The binder covers a face of its target built mostly from strands, where a tryptophan and two valines make a greasy patch ringed by charged residues, many of them acidic. The target is the bacterial UPF0235 protein VMP03_15980, and the binder is a 73-residue minibinder. No lab measurements stand behind what follows: every structure and every binding effect is a computer prediction.

Target sequence: MAGEGVWRVGGDLLLDVRLTPRADRDRIDGPSTLSDDATVLAVRVRAVPEDGKANAALTMLLAKALGLPKSRVTLETGATQRRKTLRIADADDAVEAAVRALLAR

Starting binder sequence: SYYLELYRQVLRVAGEVIAVLRRRGGRRGREDARHVERLRELVIEQAERGRMTNEALIQARRKFRSMLRRYAA

The two are predicted to dock like this:
């Protein structure tokens, strides 16, 4: 089941996330399997569900966890949905391993 | 070649996903279709730069097939 939840396209990684806003803490919870059998990274943030604030908190939390500048982690789709896809630009093997470790928790 | 056949399959399956989403219509269907279009464009760009391997194309095909099952269900 290699590549579920994350896949590489050239130099970039695409990471599927389910975001829970208005949580009691910012936390990367680990893998979750959705009702359609998709694997996603479950993430919670304190920020309010207003898409701009929770989305910014998500990308910042992920960039911090991966040791990347904020600009390397962007929201590709799902601005108004809990299920989102993030793009991690120019992700080398070390970054890919770190992402896969988050999905292996 | 095997690479070219894989590449054609990836683009074909991505096209099928886009078609399904466009047939559903609505704002959600159009946004989802544009997302898959961007993913297909990324595959094309990276392949033209020589950065897509057979293994990466197999993974891309699997991903688009999974999307097709999800959206066509």
């Amino acid at each position: 089941m290699a590549g579920e939840g994350v896949w590489r396209v050239g130099g970039d990684l695409l990471l599927d996330v389910r975001l829970t806003p208005r949580a009691d803490r910012d936390r990367i919870d680990g893998p979750s399997t959705l009702s359609d059998d998709a694997t996603v990274l479950a993430v919670r943030v304190r920020a309010v569900p207003e898409d701009g604030k929770a989305n910014a908190a998500l990308t910042m939390l992920l960039a911090k966890a991966l040791g990347l500048p904020k600009s390397r982690v962007t929201l590709e789709t799902g601005a108004t949905q809990r299920r989102k896809t993030l793009r991690i630009a120019d992700a080398d093997d070390a970054v890919e391993a770190a992402v896969r470790a988050l999905l292996a928790r | 070649s095997y690479y070219l056949e894989l590449y054609r399959q990836v683009l074909r399956v991505a096209g099928e996903v886009i078609a399904v989403l466009r047939r559903r219509g609505g704002r959600r269907g159009r946004e989802d279709a544009r997302h898959v279009e961007r993913l297909r464009e990324l595959v094309i760009e990276q392949a033209e730069r020589g950065r897509m391997t057979n293994e990466a194309l197999i993974q891309a095909r699997r991903k688009f097939r999974s999307m097709l099952r999800r959206y066509a269900a």

In the starting model, binder helix 2 lays L39 and L42 over the target's W7, V9 and L14, while R38 pairs with the target's E76. Helix 3 adds A60, K63 and F64 against W7, and R70 near its end reaches D36. Each round below edits the best design so far, the parent.

## Round 1: L42I + V43A + F64L

Problem: Can the greasy contacts be reshaped without losing them? L42 and V43 sit on helix 2, where L42 packs against the target's V9 and V43 only brushes it. F64, on helix 3, rests on W7. The edits are L42I + V43A + F64L.

Solution: The result is a large predicted loss, so the parent stays. The model no longer settles on a trustworthy placement, which leaves no new contacts to read. All three residues stay greasy, but two get smaller, and lost contact area may be part of the cost. The edits came together, so none can be singled out.

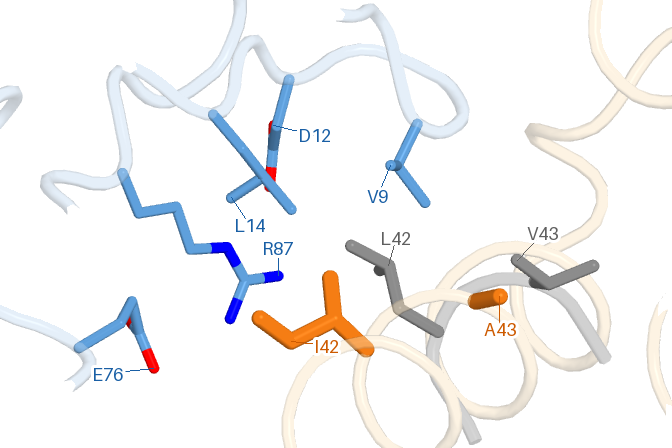
Binder edits L42I + V43A beside target residues V9, L14, E76 and R87, with old side chains gray, new ones orange and the target blue. The close-ups each come from a single predicted structure, whose polar contacts are dashed; only those that persist from model to model count as bonds in the text.

## Round 2: R70G

Problem: How much does the arginine near the end of helix 3 matter? R70 packs on the target's D36 and forms a salt bridge with it, but it also sits close to R83, which carries the same charge. R70G removes the whole side chain.

Solution: There is no real predicted change, and the parent stays. G70 makes only slight contact with D36. Perhaps the attraction to D36 was largely offset by repulsion from R83.

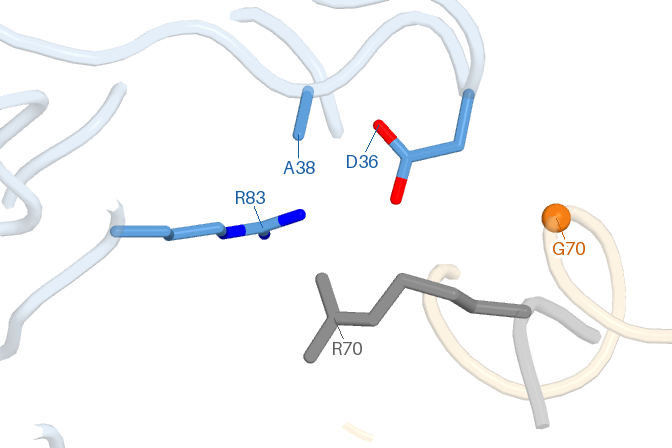
Binder edit R70G beside target residues D36, A38 and R83.

## Round 3: L42V

Problem: What does a slightly smaller greasy side chain do in the middle of helix 2? L42 packs on the target's V9, and L42V trims it while keeping it nonpolar.

Solution: A large predicted gain makes this the new parent. V42 still packs on V9 and now also reaches E76 and R87, while its neighbor V43 moves into fuller contact with V9. The likely reason is size: the slimmer side chain seems to let this stretch of the helix settle better on the target.

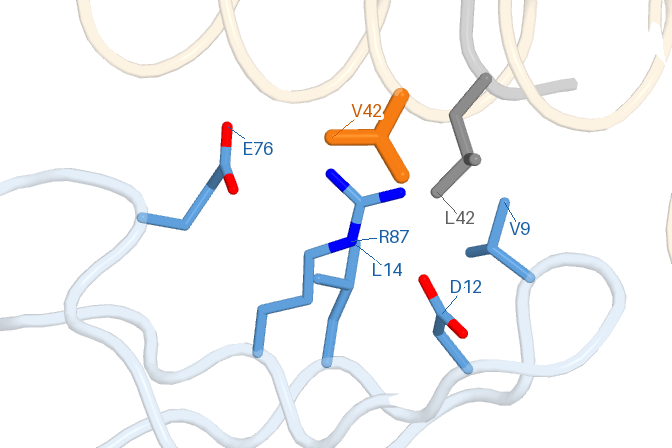
Binder edit L42V beside target residues V9, L14, E76 and R87.

## Round 4: R51A + A60N + R70F

Problem: Can two arginines and a small alanine be swapped at once? In the new parent, R51, in the loop before helix 3, packs on the target's G10 and forms salt bridges with D12 and D90. A60 packs on W7, and R70 packs on D36 and A38 while pairing with D36. The edits are R51A + A60N + R70F.

Solution: The model predicts a large loss and no dependable placement, so the parent stays. Two positive charges that faced acidic target residues are gone, which probably hurts, though the shares of the three edits can't be separated.

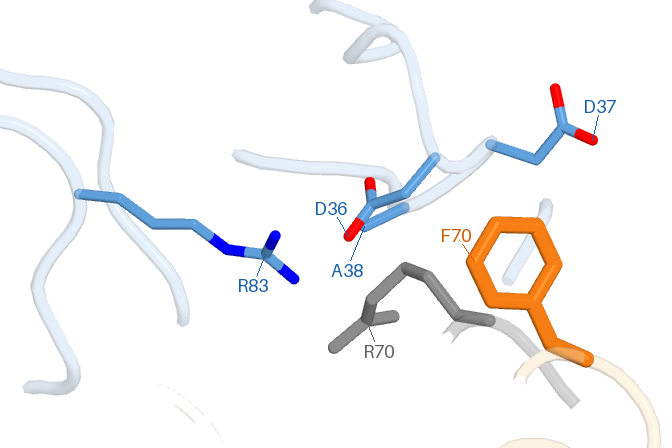
Binder edit R70F beside target residues D36, A38 and R83.

## Round 5: Q46N

Problem: Would a shorter amide serve as well toward the end of helix 2? Q46 packs on the target's V9 and G10 and hydrogen-bonds to the backbone of G11. Q46N keeps the chemistry but shortens the reach.

Solution: This round brings a predicted loss, and the parent stays. Oddly, N46 keeps the old contacts and adds hydrogen bonds to D12 and to the backbone of V9. Elsewhere, the binder's R38 trades its hydrogen bond to the backbone of E76 for packing on that residue. The contacts don't explain the loss.

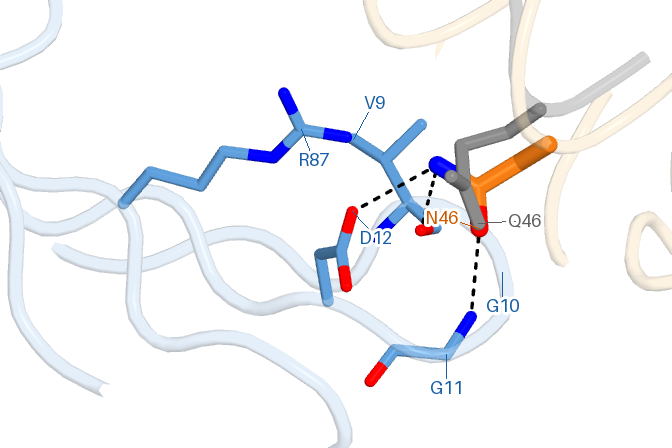
Binder edit Q46N beside target residues V9, G10, G11 and D12.

## Round 6: R27E + R70Q

Problem: What happens when two arginines lose their positive charge? R27, at the start of helix 2, has no steady contact with the target. R70 packs on D36 and A38 and pairs with D36. The edits are R27E + R70Q.

Solution: The prediction is a loss, and the parent is unchanged. E27 still touches nothing steadily, and Q70 only grazes D36 and R83. An uncharged glutamine can't form a salt bridge with D36, which may contribute, but R70G cost nothing in the starting design, so the cause stays open.

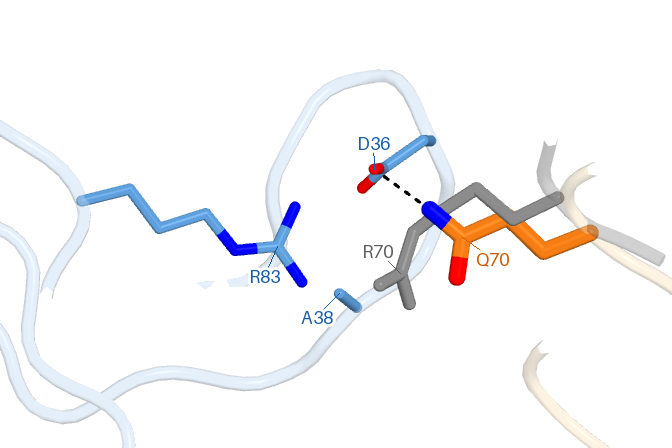
Binder edit R70Q beside target residues D36, A38 and R83.

## Round 7: R27Y + V43M + K63A

Problem: Can the binder do without its lysine on helix 3? K63 packs on the target's W7, pairs with D16 and hydrogen-bonds to the backbone of E4. V43 packs on W7 and V9, and R27 has no steady contact. The edits are R27Y + V43M + K63A.

Solution: The parent holds after a large predicted loss, with no reliable placement for the variant. Alanine can't replace lysine's charge opposite D16, a plausible part of the cost, but V43M and R27Y changed in the same round.

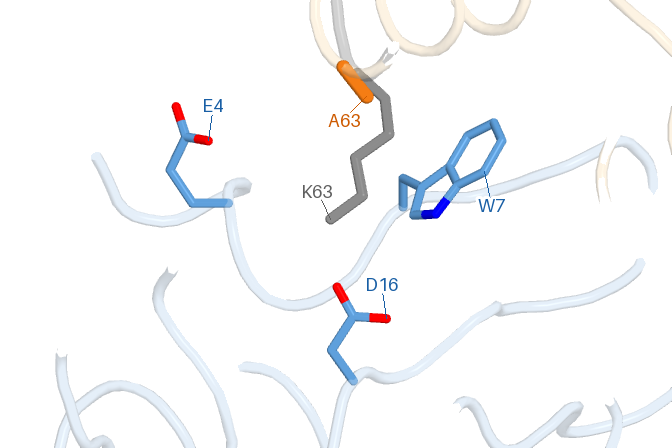
Binder edit K63A, laid onto the earlier design's pose, beside target residues E4, W7 and D16.

## Round 8: V42Y + M52A

Problem: Is there room for an aromatic ring at position 42? V42 packs on the target's V9, E76 and R87, and M52, in the loop, packs on V9. V42Y + M52A enlarges one side chain and shrinks the other.

Solution: Another placement the model can't pin down, and a large predicted loss; the parent stays. Tyrosine is much bulkier than valine and may not fit here, though the trimmed M52 could also be responsible.

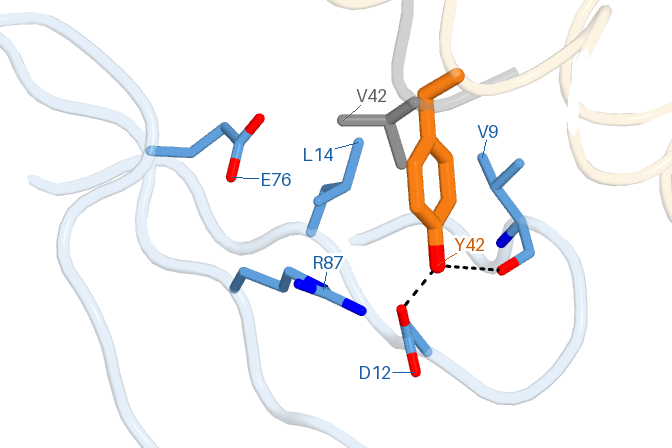
Binder edit V42Y beside target residues V9, L14, E76 and R87.

## Round 9: E5D

Problem: Does an edit away from the interface register at all? E5, on helix 1, has no steady contact with the target, and E5D only shortens the side chain.

Solution: The prediction barely moves, and the parent is kept. D5 touches nothing steadily either. R38 loses its hydrogen bond to the backbone of E76, apparently at no net cost. With charge preserved and no contact at stake, a flat result is unsurprising.

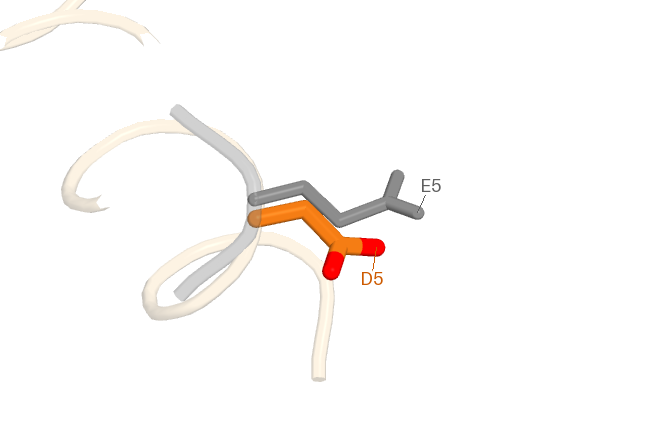
Binder edit E5D, with no target residue close enough to be drawn.

## Round 10: F64M

Problem: Does the contact with W7 need an aromatic ring, or will any large greasy side chain do? F64, on helix 3, packs on the target's W7, and F64M swaps its ring for a flexible chain.

Solution: For a single edit the effect is striking, a large predicted loss, and the parent remains. M64 hardly meets W7, and nearby K63 gives up its hydrogen bond to the backbone of E4. An aromatic partner probably suits the tryptophan better than methionine does.

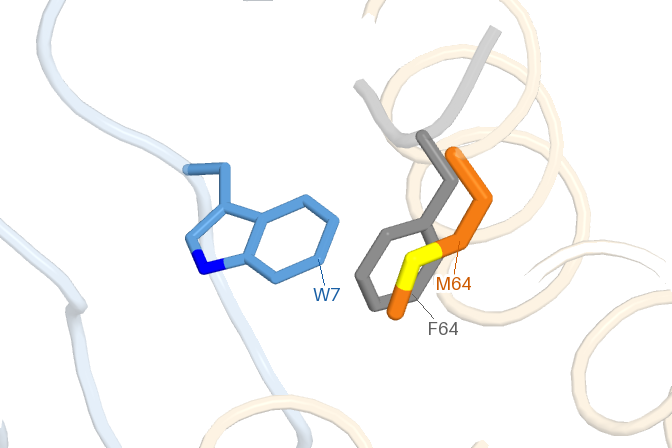
Binder edit F64M beside target residue W7.

## Round 11: R51S + K63R + R70A

Problem: Which of the binder's positive charges can be altered? R51 pairs with the target's D12 and D90, K63 with D16, and R70 with D36. K63R keeps its charge, while R51S and R70A give theirs up.

Solution: Once more there is a large predicted loss without a dependable placement, and the parent stays. Losing two positive charges beside acidic residues is a reasonable suspect. Whether arginine would suit position 63 by itself is unknown.

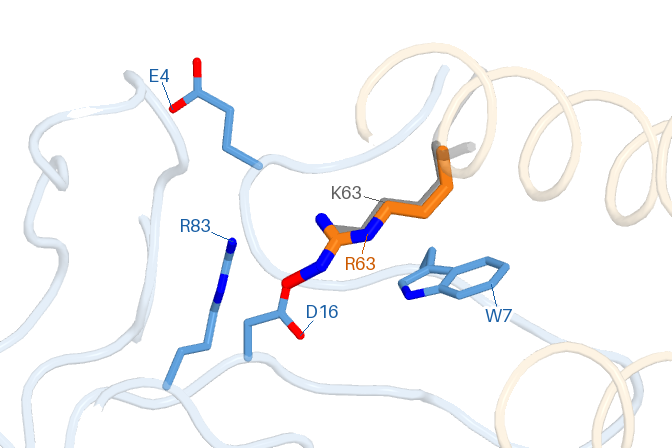
Binder edit K63R beside target residues E4, W7 and D16.

## Round 12: A60G + R70E

Problem: What if helix 3 loses a methyl group at one position and flips its charge at another? A60 packs on the target's W7, and R70 pairs with D36. The edits are A60G + R70E.

Solution: A predicted loss leaves the parent in place. G60 only skims W7, and E70 drifts to a faint touch on S35. The binder gains hydrogen bonds from the backbone of A56 to W7 and from Q59 to the backbone of V6, but V42 loses R87 and V43 loses V9. A negative charge near D36 likely repels, though A60G may also contribute.

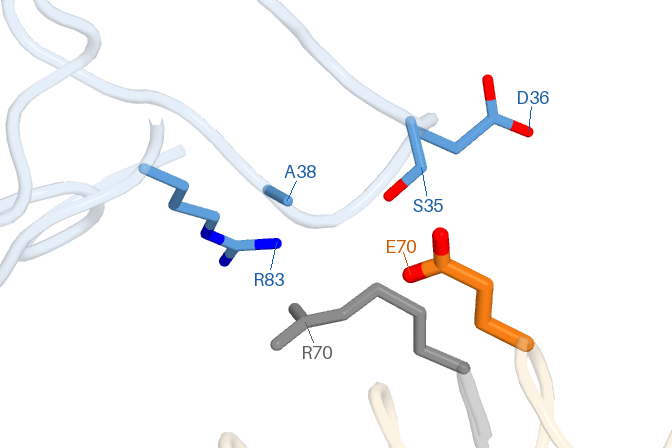
Binder edit R70E beside target residues S35, D36, A38 and R83.

## Round 13: D32E + H35Y + R70K

Problem: Can three helix positions take close relatives or a larger ring? On helix 2, D32 grazes the target's Q81, and H35 packs on and hydrogen-bonds to T77. R70 pairs with D36. The edits are D32E + H35Y + R70K.

Solution: The model reports a predicted loss, and the parent stands. K70 keeps the salt bridge with D36, as its charge would suggest, but E32 has no steady contact and Y35 merely brushes D16 and T85. Losing the T77 contact may matter, yet the edits can't be separated.

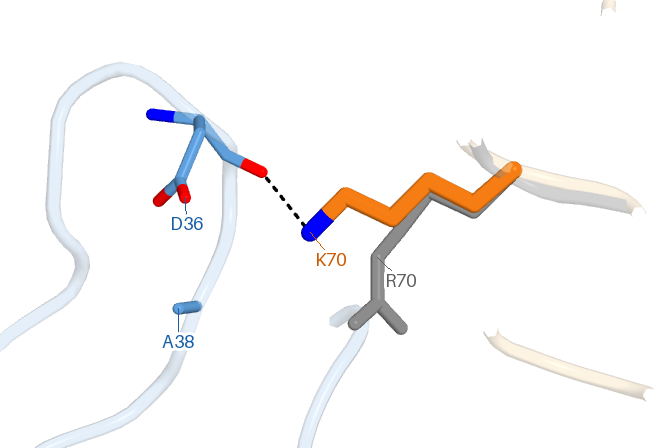
Binder edit R70K beside target residues D36 and A38, with the old binder laid onto the new pose.

## Round 14: V43I + E45Y + M52I

Problem: Do branched or aromatic side chains improve the middle of the interface? V43 packs on the target's W7 and V9, E45 forms a salt bridge with R87, and M52 packs on V9. The edits are V43I + E45Y + M52I.

Solution: The parent survives a large predicted loss, and the variant has no trustworthy placement. Tyrosine can't supply the negative charge that E45 offers R87, which may explain part of it.

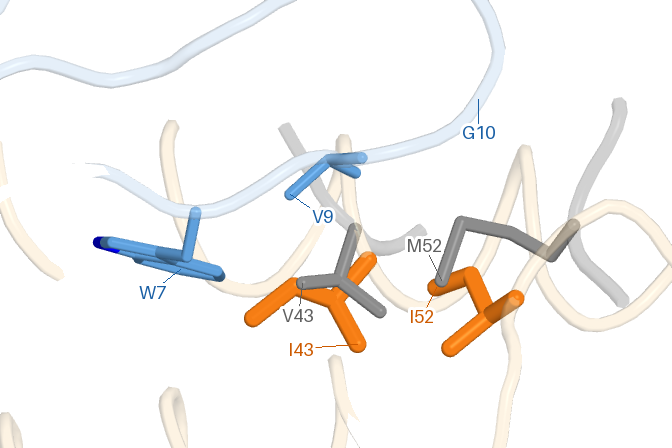
Binder edits V43I + M52I beside target residues W7, V9 and G10.

## Round 15: E5D + A56Y + Q59E

Problem: Can helix 3 do more where it only skims the target? A56 and Q59 both lightly touch the target's R8, and E5 touches nothing steadily. The edits are E5D + A56Y + Q59E.

Solution: A predicted gain, and a new parent. Y56 packs on R8 and G10, while E59 packs on W7 and forms a salt bridge with R100. Opposite charges make that last contact easy to rationalize. E5D did little alone, so the helix 3 edits probably matter more, but their shares are unknown.

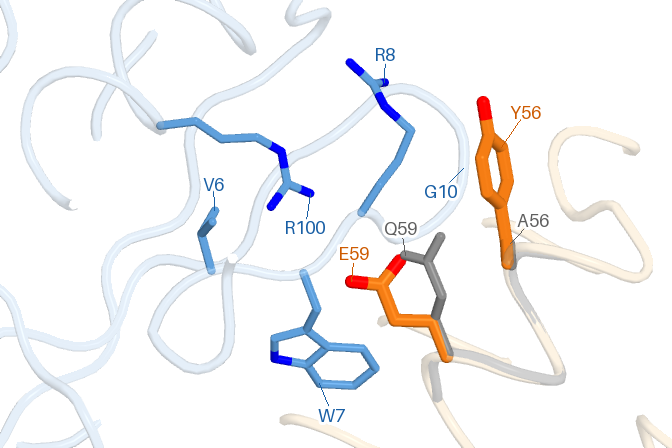
Binder edits A56Y + Q59E beside target residues W7, R8, G10 and R100.

## Round 16: V17I + L21A

Problem: Can helix 1 influence binding without touching the target? Neither V17 nor L21 has a steady contact. V17I adds a little bulk, and L21A removes some.

Solution: The model predicts a gain, and the edited design becomes the parent. I17 and A21 still make no steady contact, so the interface contacts offer no explanation.

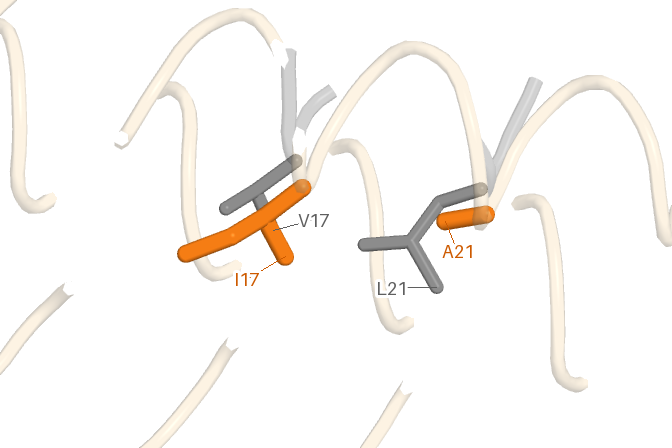
Binder edits V17I + L21A, with no target residue close enough to be drawn.

## The best design

The best design is the one from round 16. It carries E5D, V17I, L21A, L42V, A56Y and Q59E, and shows a large predicted gain over the start.

Final binder sequence: SYYLDLYRQVLRVAGEIIAVARRRGGRRGREDARHVERLREVVIEQAERGRMTNEYLIEARRKFRSMLRRYAA

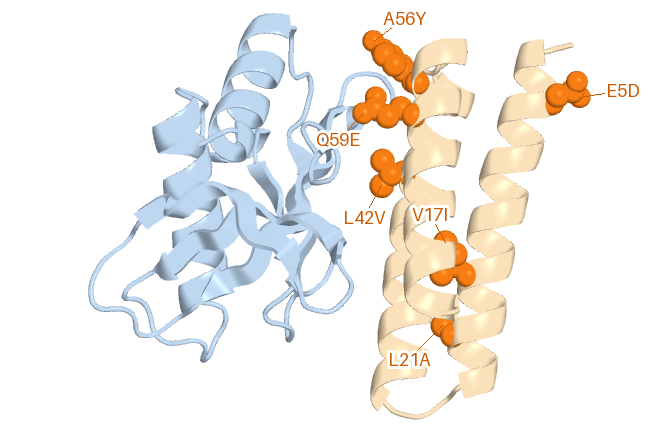
The whole final complex, with the target pale blue, the binder pale orange and the side chains that differ from the start as orange spheres.

## What this target wants from a binder

The predictions favor a compact greasy center. Position 42 does best with valine; leucine is weaker there, while isoleucine and tyrosine were tried only in failing combinations. Position 64 favors phenylalanine against W7: methionine alone brings a large predicted loss, and leucine fell within a failing group. Keeping V43, M52 and A60 is the cautious choice, since every round that changed them lost, always alongside other edits.

Around that center, charge should complement the target. R38 faces E76, K63 faces D16, and R51 faces D12 and D90, while E45 and E59 answer R87 and R100. Removing these charges is best avoided, although the evidence for R51, K63 and E45 comes from combined edits, and R38 was never changed. Q46 is favored over asparagine for reasons the contacts don't show, and H35 is worth keeping for T77.

Position 70 is less settled. Glycine was neutral in the starting design, and every later replacement lost in company with other edits. A negative charge beside D36 looks like a poor choice. Finally, the gain from helix 1 is a reminder that contacts alone don't account for every prediction.